# Side-chain swaps in a minibinder against a Streptomyces WXG100 protein

This site asks a binder to cover a long, mostly helical surface where leucines and aromatic rings lie among charged and polar side chains. The chemical problem is to bury the greasy groups while leaving the charges with water or a partner. The target is a WXG100 family type VII secretion target from Streptomyces, and the binder is a two-helix miniprotein of 69 residues.

Target sequence: MSLTTLVEAQSELEALATDLDRELKTLDGVVKGLAEKWKGETKGAFETTYTEWRKASTELHRALRALHKAAGTAHGNYSSAKTANRTMWGGR

Starting binder: SKEKLKALREALKSILIMQKSAKEMMKIVAKGDPKDKDTKEALKTLAPYLKIVKIQESITKNLIREALN

Folding the sequences together gives this model.
């Protein structure tokens, strides 16, 4: 796999994570309403699962930020400082 | 590259937990009143969420596979 294809895959993964953020905010409001309507075993099971979901979502964003930083630091430094990062024959 | 592989593996672990948890929440919500608007909204939100997470799983597994080669 080429470096360009890896960068594109990482960017898509990050874009999908942004989409998940929007869905999570919507879900958070709905879940609060549902949790108030449920009682006993159903409420407990849902709350346990929802807590696990929220934690995993937080960890996903943390992992993706680490991935972006590792790729972005190299990408940003190289594109601004070192090699032709565009069509150099077109740019000059 | 060691840092990228670590981040990718942590991402995949989280993605798989999110997928399992979303499926579990859908099962619980599906036992509720199908006419309740909050029940409908939760299912409507969870279905596209699961599709996104499944795509993330596929992408992440591919990136891990490439990083190991």
């Amino acid at each position: 796999m080429s470096l360009t294809t890896l960068v594109e895959a990482q960017s898509e993964l990050e874009a999908l994570a942004t989409d998940l953020d929007r869905e999570l905010k919507t879900l958070d409001g709905v879940v609060k309403g549902l949790a108030e309507k449920w009682k006993g075993e159903t409420k407990g099971a849902f709350e346990t699962t929802y807590t696990e979901w929220r934690k995993a979502s937080t960890e996903l964003h943390r992992a993706l930020r680490a991935l972006h930083k590792a790729a972005g630091t190299a990408h940003g430094n190289y594109s601004s400082a070192k090699t032709a990062n565009r069509t150099m024959w077109g740019g000059r | 590259s060691k840092e990228k592989l670590k981040a990718l593996r942590e991402a995949l672990k989280s993605i798989l937990i999110m997928q399992k948890s979303a499926k579990e929440m859908m099962k619980i919500v599906a036992k509720g009143d199908p006419k309740d608007k909050d029940t409908k909204e939760a299912l409507k939100t969870l279905a596209p969420y699961l599709k996104i997470v499944k795509i993330q799983e596929s992408i992440t597994k591919n990136l891990i596979r490439e990083a190991l080669n």

The structures are predicted, and every verdict on binding is computed from their interfaces rather than measured. Each candidate is built on the running best, initially the starting binder, and compared with it. Swapped residues always belong to the binder.

1. With glutamine in place of Glu24 and isoleucine in place of Leu63, predicted affinity falls sharply. Position 24, on the first helix, keeps its contact with the target's Thr49. On the second helix, Leu63 touches the target's Leu6 and Ala9, whereas isoleucine reaches only Ala9. That is a small change for so large a fall, and this pair alone cannot show which swap is responsible.

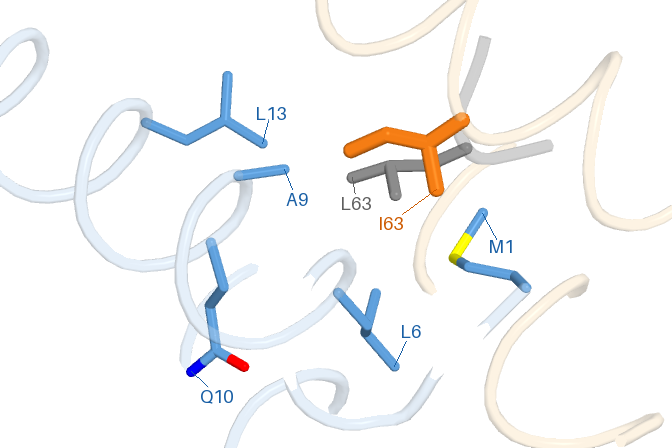
Isoleucine in place of Leu63 near the target's Leu6 and Ala9, with the old side chain gray, the new one orange and target residues blue. Dashes in these pictures mark polar contacts in a single prediction; the text counts only contacts that most of the models share.

2. Leucine in place of Ile55, with isoleucine in place of Glu66, also makes predicted affinity fall steeply. Position 55 moves from the target's Leu16 to Asp19, Leu20 and Glu23. Position 66 gives up a hydrogen bond to the backbone of the target's Met1 and meets Leu6, Ala9 and Gln10. The whole binder shifts, and its Asp36 loses a salt bridge to the target's Lys37, so the cost may be spread along the interface.

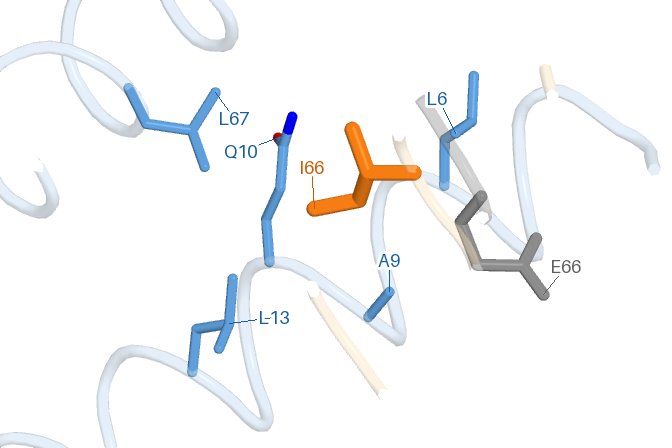
Isoleucine in place of Glu66 near the target's Leu6, Ala9 and Gln10, with the old binder overlaid on the new pose.

3. Predicted affinity falls with tyrosine in place of Met25 and tryptophan in place of Leu63. Met25 nestles among the target's Phe46, Thr49, Tyr50 and Trp53, and Leu63 rests on its Leu6 and Ala9. Neither new ring finds a lasting contact, and the binder docks differently. One or both may be too bulky for the original fit.

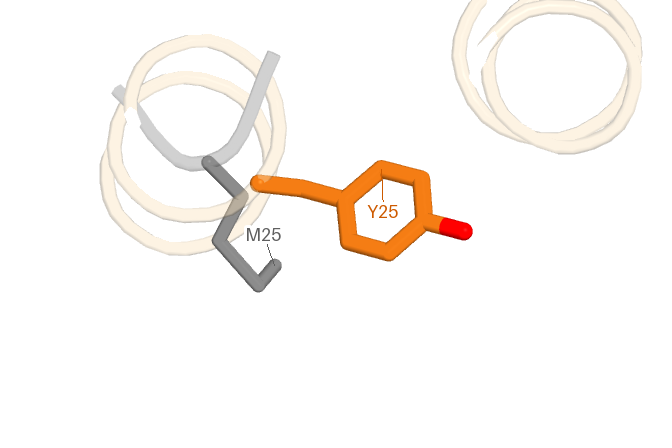
Tyrosine in place of Met25, with the old binder overlaid on the new pose and no target residue near enough to draw.

4. This candidate has asparagine in place of Ile59 and methionine in place of Thr60, and its predicted affinity falls. Ile59 lies against the target's Ala9, Glu12 and Leu13, while asparagine only grazes Glu12. Met60 engages the target's Leu13 more fully than threonine does, but binder positions 4, 24 and 55 lose contacts. Lost hydrophobic cover at 59 is a plausible cause, though neither swap is tested alone.

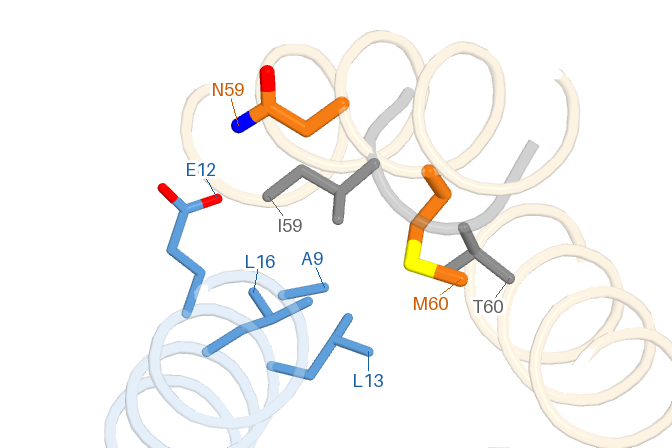
Asparagine in place of Ile59 and methionine in place of Thr60, beside the target's Ala9, Glu12 and Leu13.

5. Asparagine in place of Ser14 leaves predicted affinity about the same. Both side chains touch the target's Glu59 and Leu60 from the first helix, and asparagine adds Ala56. Either small polar residue seems acceptable at this partly charged spot, and serine stays.

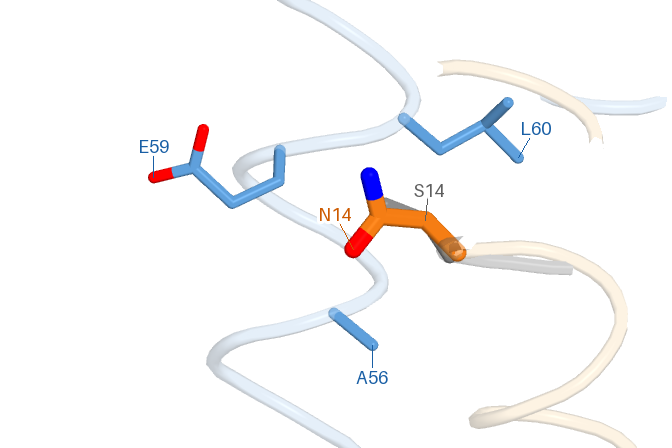
Asparagine in place of Ser14, with the target's Ala56, Glu59 and Leu60.

6. With tyrosine in place of Thr45, predicted affinity holds level. Threonine, on the second helix, touches the target's Leu27, while the ring lies on Thr26 and Val30 instead. It looks like an even trade, and the swap is not kept.

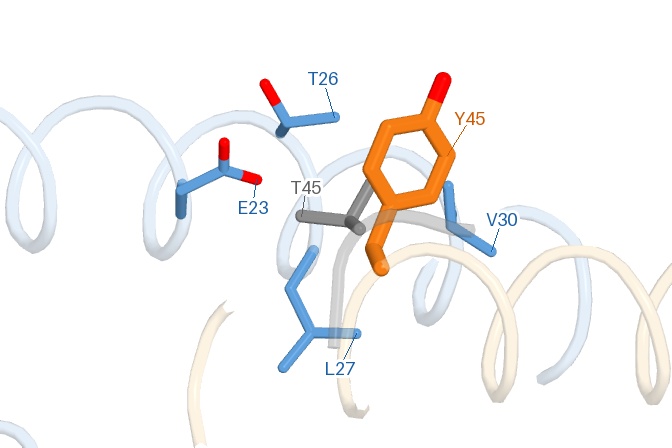
Tyrosine in place of Thr45, near the target's Thr26, Leu27 and Val30.

7. Phenylalanine in place of Lys4 makes little difference to predicted affinity. Near the start of the first helix, the ring keeps lysine's contacts with the target's Leu67 and Ala71 and adds Leu6 and Ala70. The contacts do not explain why this extra nonpolar packing earns nothing.

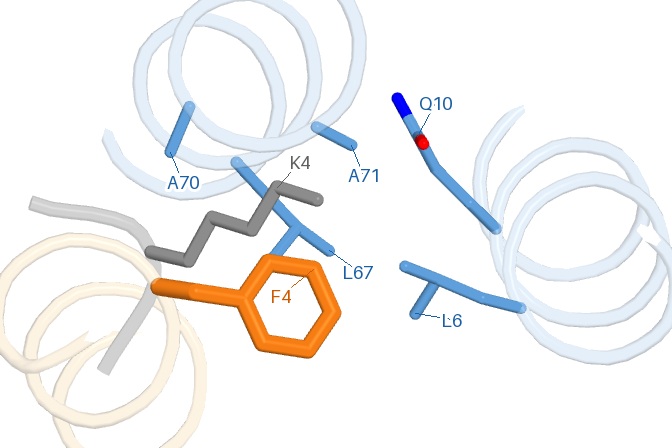
Phenylalanine in place of Lys4, among the target's Leu6, Leu67, Ala70 and Ala71.

8. With isoleucine in place of Glu66 as the only swap, predicted affinity falls. The hydrogen bond to the target's Met1 disappears, and isoleucine settles against Ala9, Gln10, Leu13 and Leu67. As in candidate 2, the binder shifts and loses its salt bridge to the target's Lys37. A greasy residue here may draw the helix tip into a position that suits the rest of the binder less well.

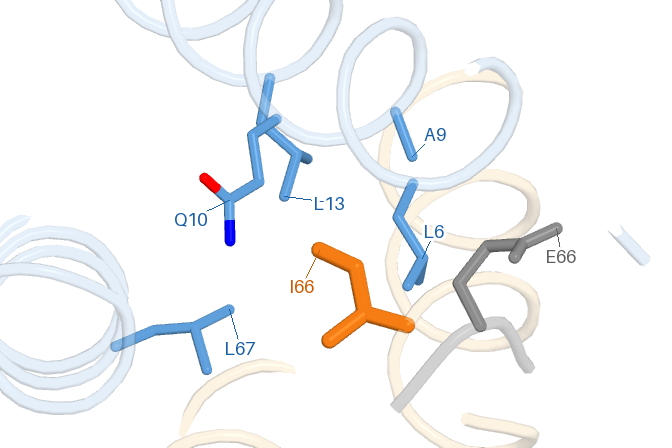
Isoleucine in place of Glu66 near the target's Ala9, Gln10, Leu13 and Leu67, with the old binder overlaid on the new pose.

9. Glutamine in place of Glu24, by itself, leaves predicted affinity essentially unchanged. Either residue touches the target's Thr49, so the charge appears dispensable. The steep fall in candidate 1 therefore probably comes from isoleucine at 63, alone or in that pairing.

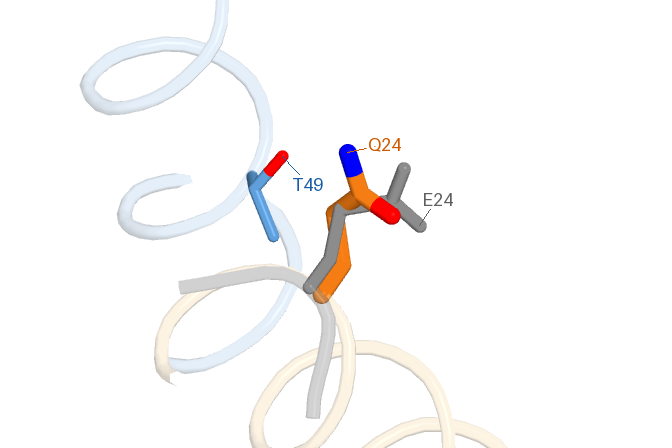
Glutamine in place of Glu24, beside the target's Thr49.

10. Predicted affinity hardly moves with glutamate in place of Asp36 and lysine in place of Glu41. In the binder's loop, the longer acid preserves the salt bridge to the target's Lys37. Position 41 touches the target's Val30 with either charge. Some contacts elsewhere lapse at no evident cost, including the hydrogen bond from binder Gln56 to the target's Leu13 backbone. The starting binder remains the running best.

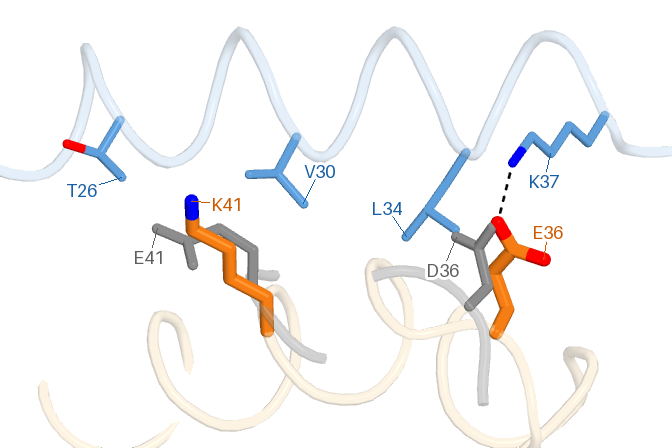
Glutamate in place of Asp36 and lysine in place of Glu41, near the target's Val30 and Lys37.

11. With arginine in place of Pro48, predicted affinity rises. Proline has no consistent partner on the target, whereas arginine reaches the target's Glu23 and forms a salt bridge. Removing proline may also steady the second helix by restoring a backbone hydrogen bond donor. Arg48 is carried forward in the new running best.

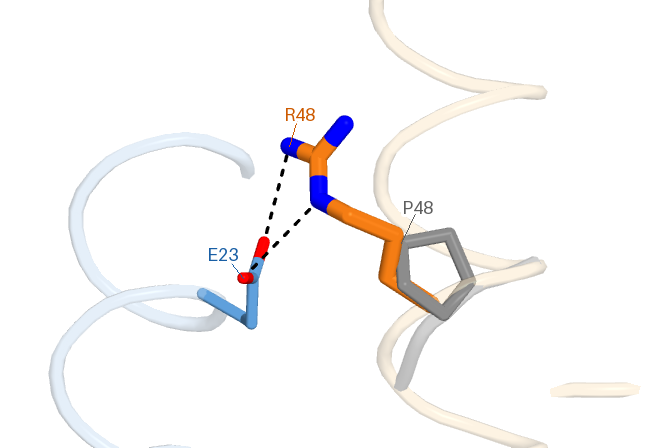
Arginine in place of Pro48, with the target's Glu23.

12. Arginine in place of Ala7 keeps predicted affinity about where it is. Both residues touch the target's Ala66 and Leu67. Those neighbours offer no opposite charge, which may be why this arginine adds nothing, and alanine stays.

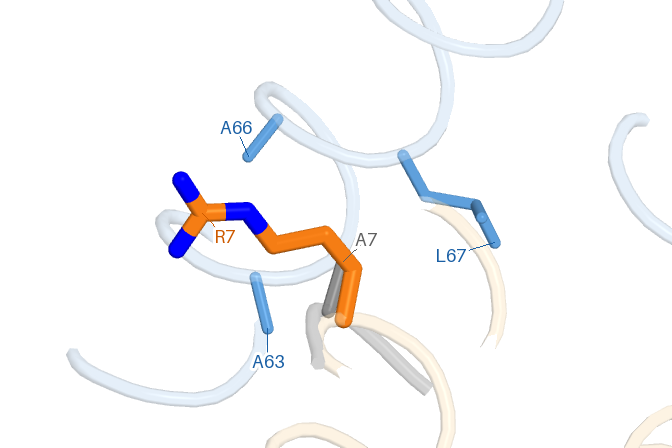
Arginine in place of Ala7, near the target's Ala63, Ala66 and Leu67.

13. This candidate has isoleucine in place of Lys4 and valine in place of Leu63, and predicted affinity rises. In the running best, Lys4 touches the target's Leu6, Leu67 and Ala70, and isoleucine keeps Leu6 and Ala70. Leu63 touches the target's Met1, Leu6 and Ala9, and valine keeps only Met1. These thinner contacts do not explain the gain, and neither swap can take the credit alone. Both enter the running best.

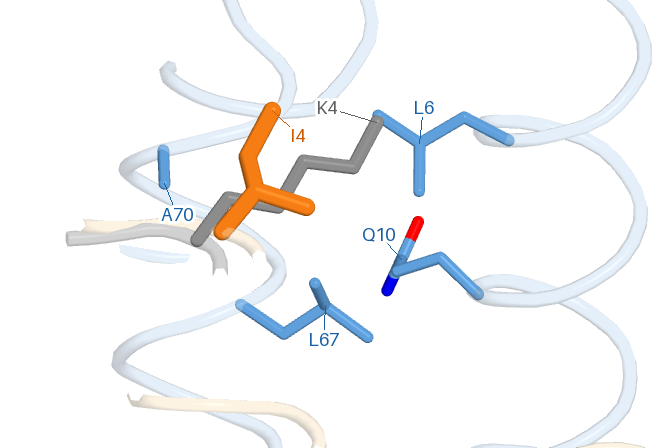
Isoleucine in place of Lys4, near the target's Leu6, Leu67 and Ala70.

14. With glutamine in place of Met18 and lysine in place of Glu41, predicted affinity stays roughly level. Glutamine keeps methionine's contacts with the target's Ala56 and Ser57 but loses Leu60, while position 41 still touches the target's Val30. A flexible polar chain of similar length seems tolerable at 18. Neither swap is kept.

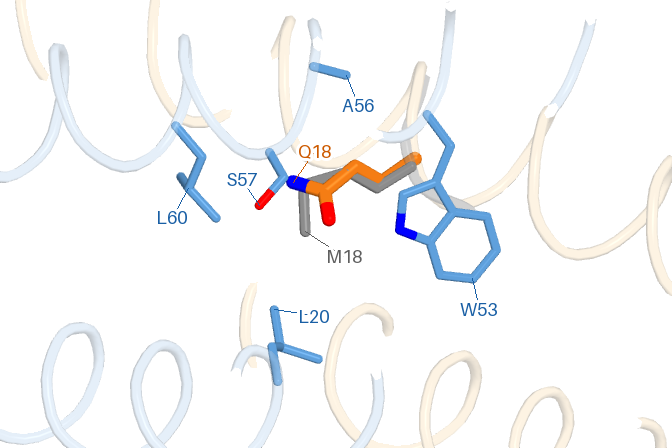
Glutamine in place of Met18, near the target's Ala56, Ser57 and Leu60.

15. Isoleucine in place of Val63 brings no clear change in predicted affinity, so valine stays. The extra carbon adds the target's Ala9 to the contact with Met1. Given candidate 1, the effect of isoleucine here probably depends on the surrounding design, and the comparison this time is with valine rather than leucine.

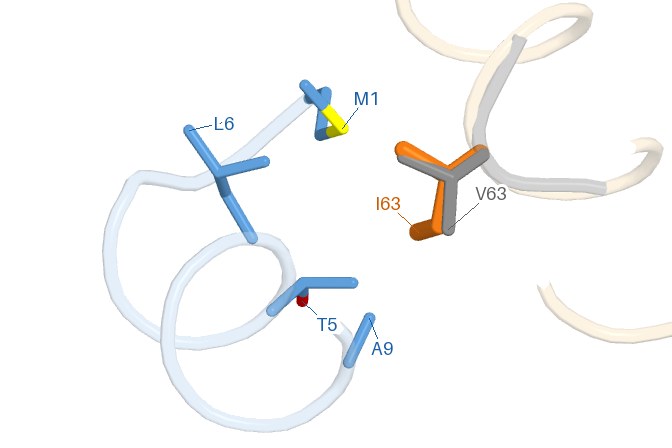
Isoleucine in place of Val63, near the target's Met1, Leu6 and Ala9.

16. With methionine in place of Tyr49, predicted affinity rises. Tyrosine touches the target's Leu20, Glu23 and Trp53 and hydrogen bonds to that tryptophan. Methionine gives up the bond, keeps those neighbours and adds Leu27. The binder's Met18, Ala22 and Val53 also gain contact with the target's Trp53, suggesting that a slimmer, flexible chain lets both helices close around the ring. Met49 joins the running best.

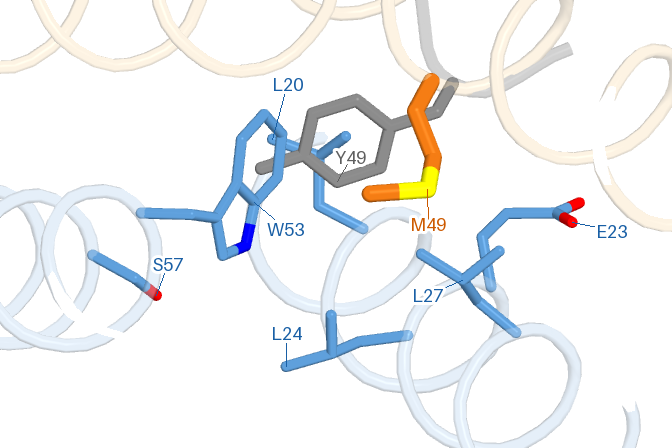
Methionine in place of Tyr49, among the target's Leu20, Glu23, Leu27 and Trp53.

17. Isoleucine in place of Ser21 leaves predicted affinity much as before. Serine touches the target's Trp53, and isoleucine extends to Thr49 and Glu52 as well. However, the binder's Ala22 and Met25 lose touch with that tryptophan, so gains and losses may cancel. Serine stays.

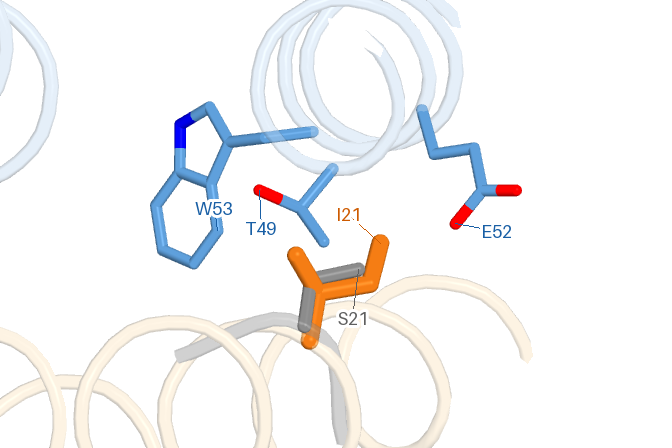
Isoleucine in place of Ser21, beside the target's Thr49, Glu52 and Trp53.

18. With tyrosine in place of Met18, predicted affinity falls. The ring keeps the target's Trp53, Ala56 and Ser57 but trades Leu60 for Leu20. Nearby packing rearranges: despite some new contacts, binder Met49 loses the target's Leu27 and binder Val53 loses its Leu20. Since glutamine is tolerated here, rigid bulk is a likelier problem than polarity.

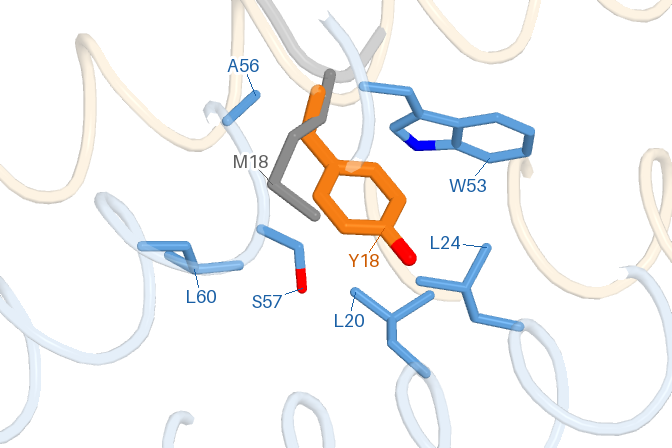
Tyrosine in place of Met18, among the target's Leu20, Trp53, Ser57 and Leu60.

The best design overall is candidate 16, whose predicted affinity is far above that of the start. It carries isoleucine in place of Lys4, arginine in place of Pro48, methionine in place of Tyr49 and valine in place of Leu63, and its interface is modelled with confidence.

Final binder: SKEILKALREALKSILIMQKSAKEMMKIVAKGDPKDKDTKEALKTLARMLKIVKIQESITKNVIREALN

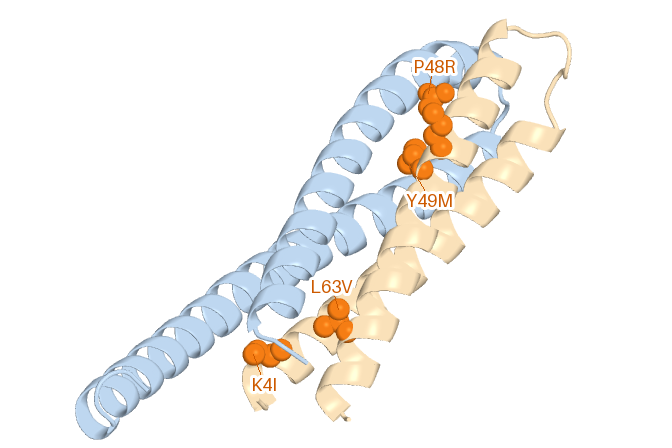
The final complex, with the target pale blue, the binder pale orange and the side chains that differ from the start as orange spheres.

The predictions favor a binder with pliable, mostly nonpolar side chains around the target's Trp53. Binder Met18, Met25 and Met49 form this centre, supported by Ser21, Ala22 and Val53. On one side, binder Ile28 and Val29 cover the target's Phe46. On the other, binder Ile52, Ile55, Gln56 and Ile59 follow the target's strip of Leu20, Leu16 and Leu13. At the helix tips, the favored pairing is the aliphatic Ile4 and Val63.

Around that core, the predictions favor charges with partners: arginine at binder position 48 for the target's Glu23, and either acid at 36 for its Lys37. They disfavor tyrosine at 18, isoleucine at 66, large aromatics at 25 and 63 together, and asparagine at 59 paired with methionine at 60. Isoleucine at 63 is risky in the starting context. Larger side chains at 7, 14, 21 and 45 bring no predicted gain, so fit appears to matter more to this target than added bulk.